Biochemist: A phenylalanine stands out on a helix of our target, the plasmid stabilization system protein ParE from Flavobacterium, in a hydrophobic patch bordered by acidic residues. Our binder is a 77-residue minibinder.

The target sequence is: MNVVISDEALNYLDDLIEILYKKEYFGFIESAEIYVTDIYDFIFQNIKDFPSKKTPIPLNNFGSNYIFYNSNSRTTWYIFFEQKGSNYLITNILNNHCEEAKWL

The starting binder is: MEKIYKVLEKYGEEAIENFEEVVKRAKGVKTISFPRVAYAFRTLVIFEGKLGLNEEELEKMLKELREAIEEYNKEQQ

Structural biologist: Structures and outcomes here are all computed, with each effect judged from a predicted interface and nothing measured in a lab. Each trial mutates the best binder so far, which we call the reference, and is compared with it.

Biochemist: Judge the E70S variant: does predicted binding to the target drop?

Structural biologist: No, it is predicted to climb. Glu70, on the binder's fourth helix, sits near the target's Glu30 and Glu33. The small, neutral serine only grazes Glu30, so the gain probably comes from relieving repulsion between negative charges. E70S joins the reference.

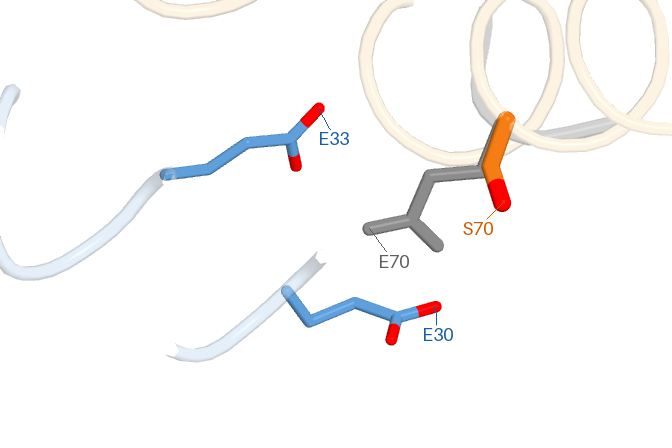
E70S near target Glu30 and Glu33, with the old side chain gray, the new one orange and target residues blue. These views use one predicted model apiece and draw its polar contacts as dashes; only those that persist from model to model count as bonds in the text.

Biochemist: Does Y39L show enhanced predicted affinity over the reference?

Structural biologist: No, it is greatly diminished in the prediction. Tyr39, on the binder's third helix, rests against the target's Ile5, Leu10 and Tyr40 and hydrogen-bonds to the Ile5 backbone. With leucine, the binder has no reliable placement. Leucine is hydrophobic too, but may lack the reach and flat face of a ring.

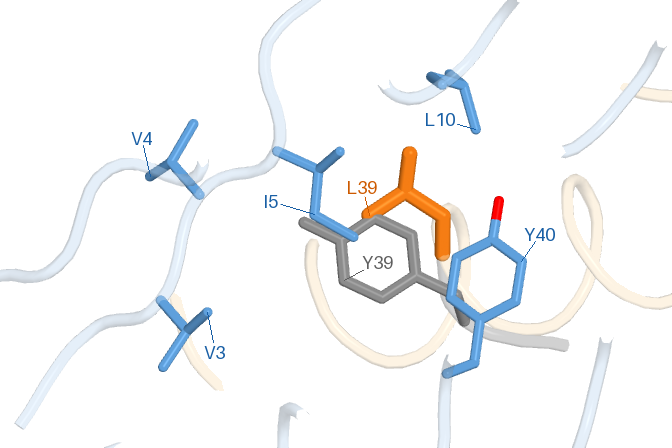
Y39L beside target Ile5, Leu10 and Tyr40.

Biochemist: Tell me if V29R/Y39F compromises modelled binding.

Structural biologist: It doesn't; modelled binding is far stronger. In a binder loop, Val29 has no steady target contact, whereas Arg29 forms salt bridges with the target's Asp14, Asp15 and Glu18 and a hydrogen bond to its Asn11 backbone. Binder Phe39, lacking the hydroxyl, gives up its backbone hydrogen bond and nestles among the target's Val3, Ile5, Tyr40, Ile43 and Phe44. This trial cannot divide the credit, and both mutations enter the reference.

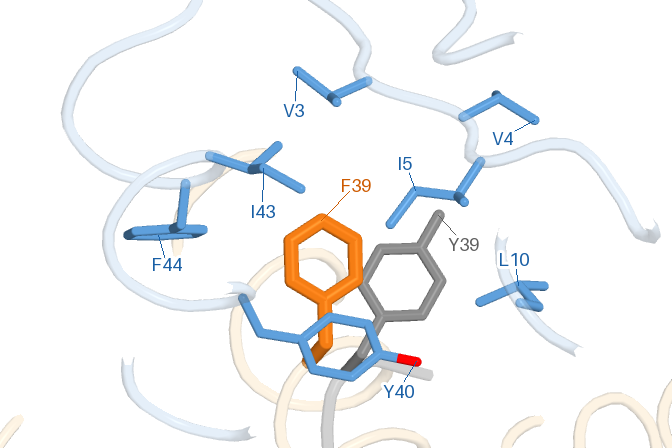
Y39F among target Val3, Ile5, Tyr40, Ile43 and Phe44.

Biochemist: With R25A/T43I, does computed binding drop?

Structural biologist: Yes, it is computed to drop. Arg25, on the binder's second helix, pairs with the target's Asp7 and hydrogen-bonds to its Ile5 backbone, while alanine merely brushes its Asn11. Binder position 43, on the third helix, touches target Phe44 with either side chain. The lost arginine is the likelier cause, though the mutations come together.

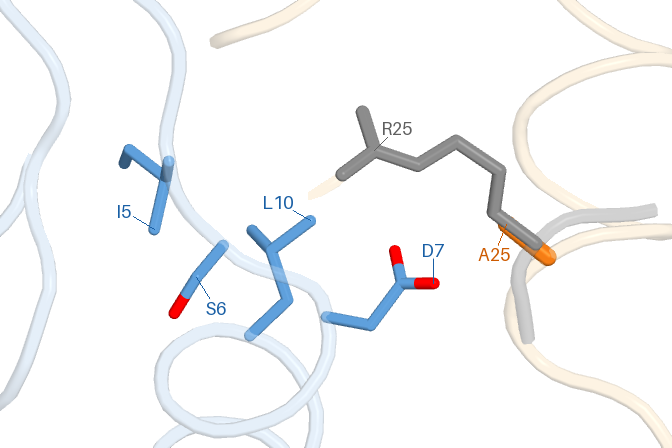
R25A near target Ile5 and Asp7.

Biochemist: Is S33R/R36L expected to enhance affinity?

Structural biologist: No, expected affinity is much diminished. In the reference, the binder's loop residue Ser33 hydrogen-bonds to target Asp14, while its third-helix Arg36 forms a salt bridge with that aspartate and leans on target Leu10. The variant yields no dependable complex. Disrupting the bonds around Asp14 could explain this, but neither mutation can be singled out.

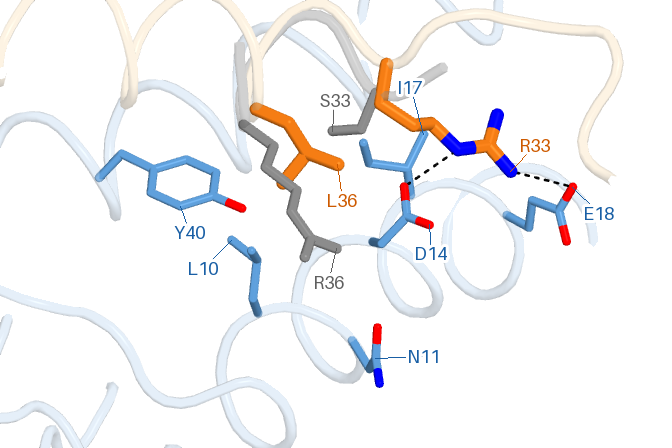
S33R/R36L near target Leu10, Asn11 and Asp14.

Biochemist: Tell me whether P35W compromises predicted binding.

Structural biologist: Yes, predicted binding is severely compromised. Pro35, early in the binder's third helix, fits against the target's Ile17, Glu33, Thr37 and Tyr40. With tryptophan, the binder's position becomes uncertain, perhaps because a space suited to proline's compact ring cannot take a different, much bulkier shape.

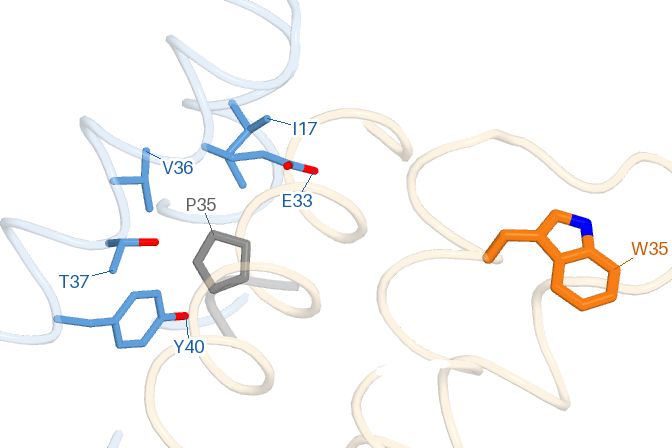
P35W laid onto the reference pose, by target Ile17, Glu33, Thr37 and Tyr40.

Biochemist: Judge P35A: does modelled binding drop?

Structural biologist: Yes, it drops steeply in the model. Alanine also leaves no trustworthy arrangement, so excess bulk cannot be the whole story at binder position 35. I infer that proline supplies a particular fit, a backbone constraint near the start of the helix, or both.

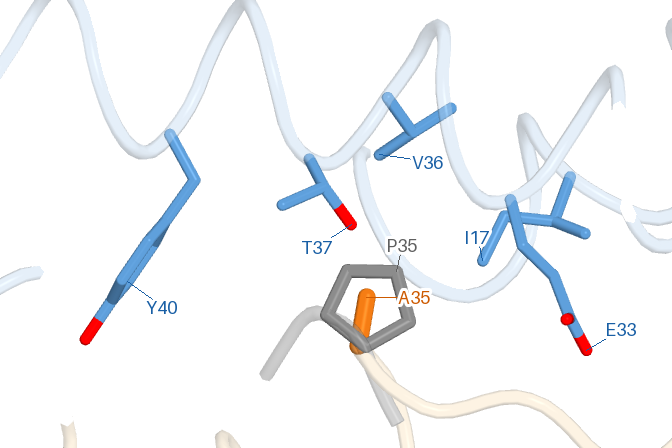
P35A facing target Ile17, Glu33, Thr37 and Tyr40.

Biochemist: Does R42K/R66D show enhanced computed affinity?

Structural biologist: No, computed affinity is sharply diminished, and the binder sits differently. Its third-helix Arg42 lies against target Phe44, whereas Lys42 hydrogen-bonds to target Asn2 and touches Val4. On the binder's fourth helix, Arg66 skims target Glu30, and Asp66 skims Asn2 instead. An aspartate may be unwelcome near that acidic surface, but the pair leaves the cause open.

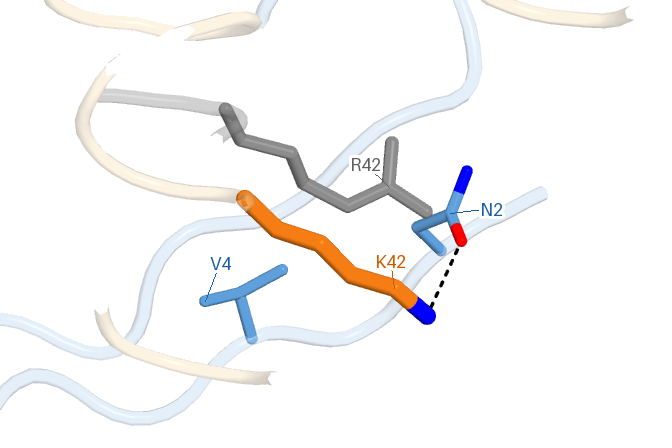
R42K near target Asn2 and Val4, with the old binder laid onto the new pose.

Biochemist: Does F39Y compromise binding in the prediction?

Structural biologist: Yes, predicted binding suffers badly. Binder Tyr39 regains the hydrogen bond to the target's Ile5 backbone and contact with Leu10, but loses Val3 and Ile43. Elsewhere, the binder's Arg25, Pro35 and Arg42 each lose a contact. This isolates the value of phenylalanine in the reference: the hydroxyl seems to seat the ring less well, at a cost its hydrogen bond does not repay.

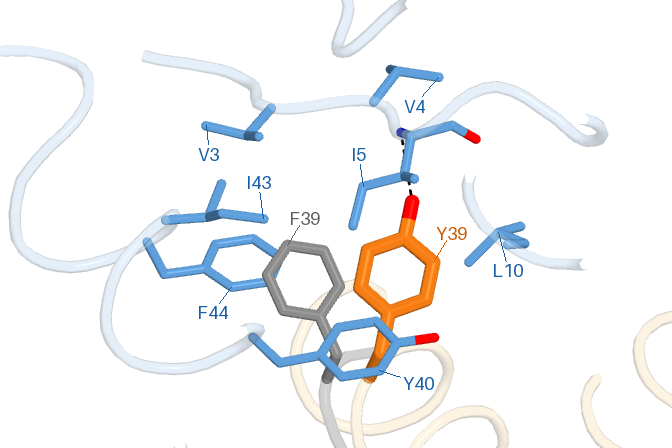
F39Y among target Val3, Ile5, Leu10, Tyr40, Ile43 and Phe44.

Biochemist: And with F39Q, does expected binding drop?

Structural biologist: Yes, a large drop is expected. Binder Gln39 hydrogen-bonds to the target's Ile5 backbone and touches Val4, Ile5 and Leu10, but leaves the aromatic Tyr40 and Phe44. The binder shifts, and its Arg25 loses both target Ile5 and Asp7. Again, a polar bond appears a poor trade for hydrophobic packing.

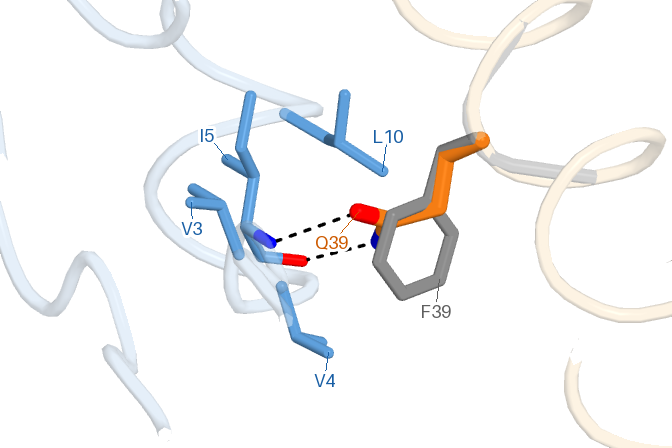
F39Q near target Val4, Ile5 and Leu10, with the old binder laid onto the new pose.

Biochemist: Does R25E/F41R enhance predicted affinity over the reference?

Structural biologist: No, predicted affinity is far lower, and no convincing complex emerges. Glutamate at binder position 25 would turn attraction to target Asp7 into repulsion. Binder Phe41, on the third helix, has no steady target contact, so arginine there might disturb the binder's own fold. Either could be responsible.

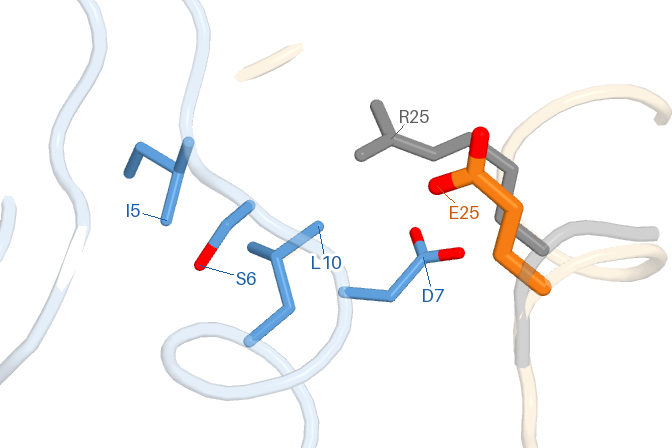
R25E laid onto the reference pose, near target Ile5 and Asp7.

Biochemist: Tell me if R42K/F47Y compromises modelled binding.

Structural biologist: No, modelled binding is intact, at about the same level. Binder Lys42 keeps contact with target Phe44 and adds a salt bridge to Asp41. Tyr47, on the binder's third helix, covers the target's Met1, Val3 and Phe44 as phenylalanine does, adding a hydrogen bond to the Phe44 backbone. The binder's Phe39 and Thr43 each lose a contact, which may offset the gains. The reference stays.

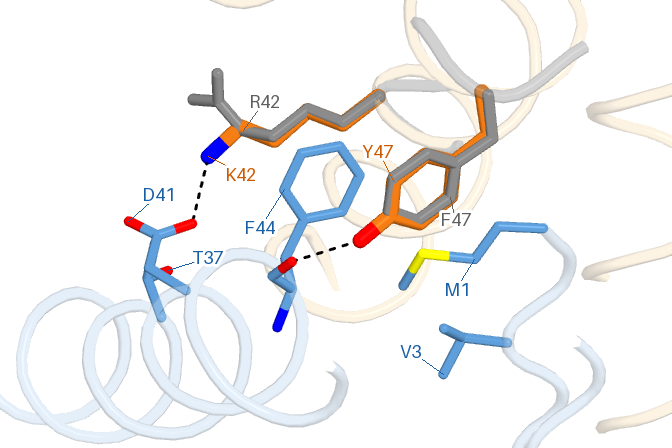
R42K/F47Y beside target Met1, Val3, Asp41 and Phe44.

Biochemist: Judge F39V/R42K: does computed binding drop?

Structural biologist: Yes, computed binding falls a long way. Binder Val39 reaches the target's Tyr40 and Phe44 but not Val3, Ile5 or Ile43. Binder Lys42 pairs with target Asp41, while binder positions 42, 43 and 46 all come away from Phe44. Since lysine is tolerated alongside F47Y, I suspect the short valine.

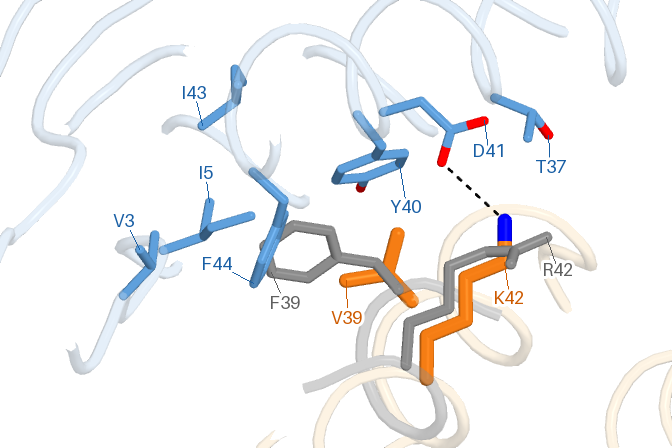
F39V/R42K near target Val3, Ile5, Tyr40, Asp41 and Phe44.

Biochemist: Does R25H/F47V show enhanced affinity in the model?

Structural biologist: No, modelled affinity is heavily diminished. Binder His25, shorter than arginine and mostly neutral, loses the bonds to target Ile5 and Asp7 and hardly reaches Asn11. Binder Val47 keeps target Phe44 but leaves Met1 and Val3. Both plausibly hurt, in unknown proportions.

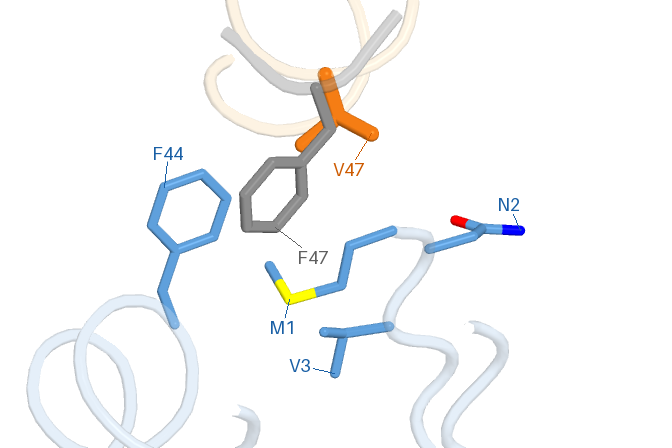
F47V beside target Met1, Val3 and Phe44.

Biochemist: Is P35I predicted to compromise binding?

Structural biologist: Yes, the predicted loss is large. Proline's contacts with target Ile17, Glu33, Thr37 and Tyr40 give way to an unresolved placement. Small, branched and bulky replacements all fare badly, suggesting that hydrophobicity alone cannot stand in for proline's geometry.

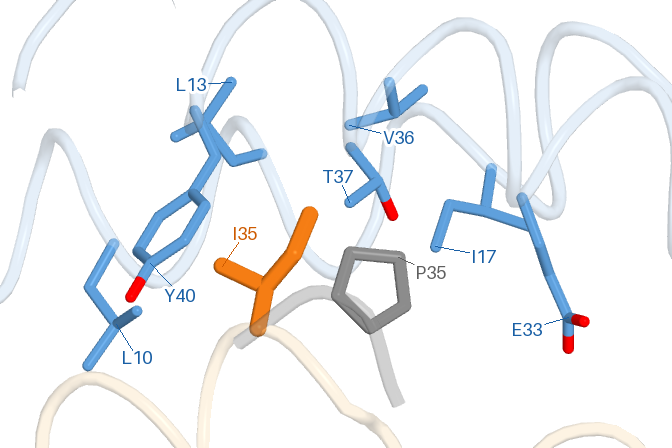
P35I near target Ile17, Glu33, Thr37 and Tyr40.

Biochemist: Take F39V alone: does expected binding drop?

Structural biologist: Yes, it is expected to drop sharply, and the binder cannot be placed with confidence. Valine therefore does harm without R42K, probably because it cannot span from the target's strand residues Val3 and Ile5 to its helical Tyr40, Ile43 and Phe44.

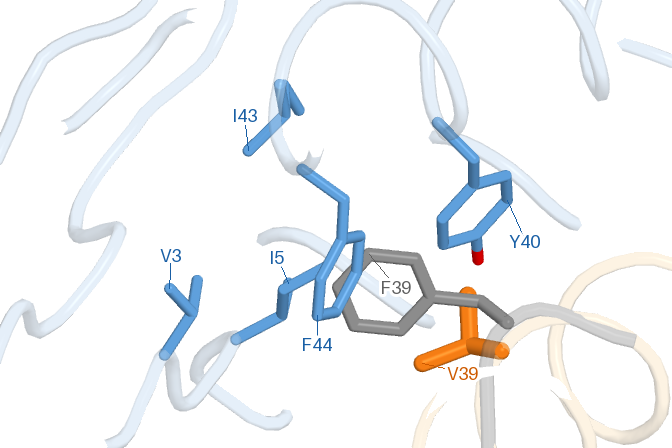
F39V among target Val3, Ile5, Tyr40, Ile43 and Phe44.

Biochemist: Does A38R show enhanced predicted affinity over the reference?

Structural biologist: Yes, predicted affinity is enhanced. Ala38, on the binder's third helix, makes no steady target contact. Arginine lies along target Thr37 and forms a salt bridge with Asp41, so its length and charge apparently recruit more of the acidic border. A38R joins the reference.

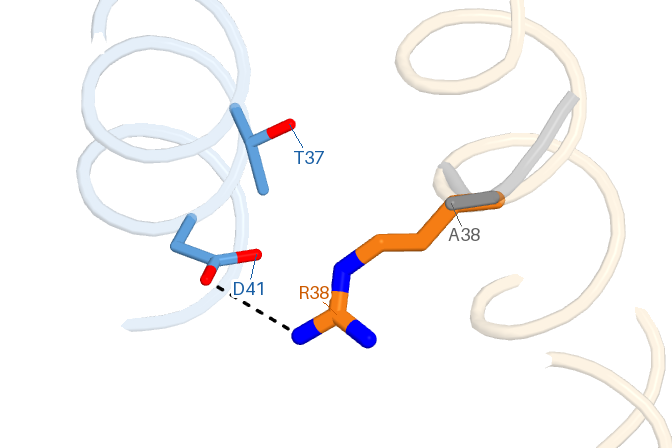
A38R beside target Thr37 and Asp41.

Biochemist: Tell me if T43I compromises computed binding.

Structural biologist: No, computed binding is about unchanged. Both side chains touch target Phe44. Binder Glu48 gains a hydrogen bond to target Asn2, while binder Phe39 loses target Val3. The mutation is not kept, but it points toward R25A as the cause of the R25A/T43I loss, although the reference has since changed.

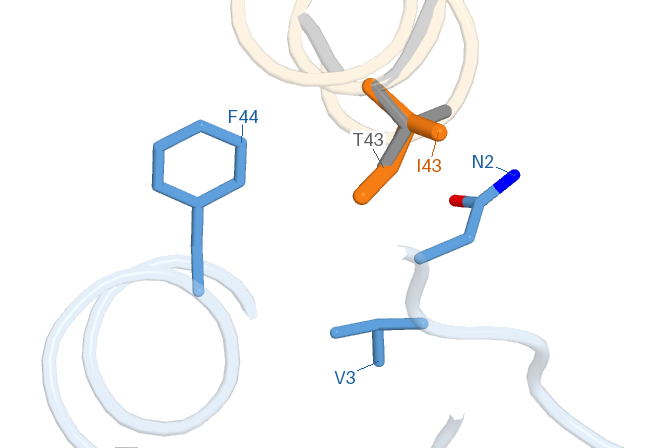
T43I near target Asn2, Val3 and Phe44.

Biochemist: Which design ranks best overall?

Structural biologist: The one carrying V29R/A38R/Y39F/E70S, which has a confidently modelled interface and is predicted to bind far better than the start.

Its sequence is: MEKIYKVLEKYGEEAIENFEEVVKRAKGRKTISFPRVRFAFRTLVIFEGKLGLNEEELEKMLKELREAISEYNKEQQ

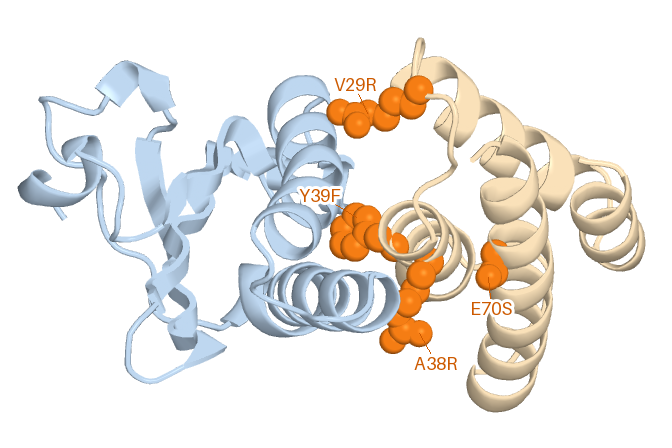
The final complex, with the target pale blue, the binder pale orange and side chains that differ from the start as orange spheres.

Biochemist: So what does this target want from a binder?

Structural biologist: The predictions favor a closely fitted hydrophobic core on the binder's third helix. Position 39 needs phenylalanine, bridging the target's Val3 and Ile5 to its Tyr40 and Phe44, and position 35 needs proline. An aromatic ring at binder position 47 covers the target's Met1, Val3 and Phe44. Binder positions 42, 43 and 46 also gather around Phe44, with some latitude: T43I and R42K/F47Y are tolerated.

Around that core, they favor long, positive side chains facing the target's acids: binder Arg25 to Asp7, Arg29 to Asp14 and Asp15, Arg36 to Asp14, and Arg38 and Arg42 to Asp41. Binder Ser33 adds a hydrogen bond to Asp14. Of these, only Arg38 is supported by a single mutation.

They disfavor negative charge near the target's Glu30 and Glu33, replacing binder Pro35, and probably removing binder Arg25. At binder position 39, avoid smaller or more polar side chains, even those that offer a hydrogen bond.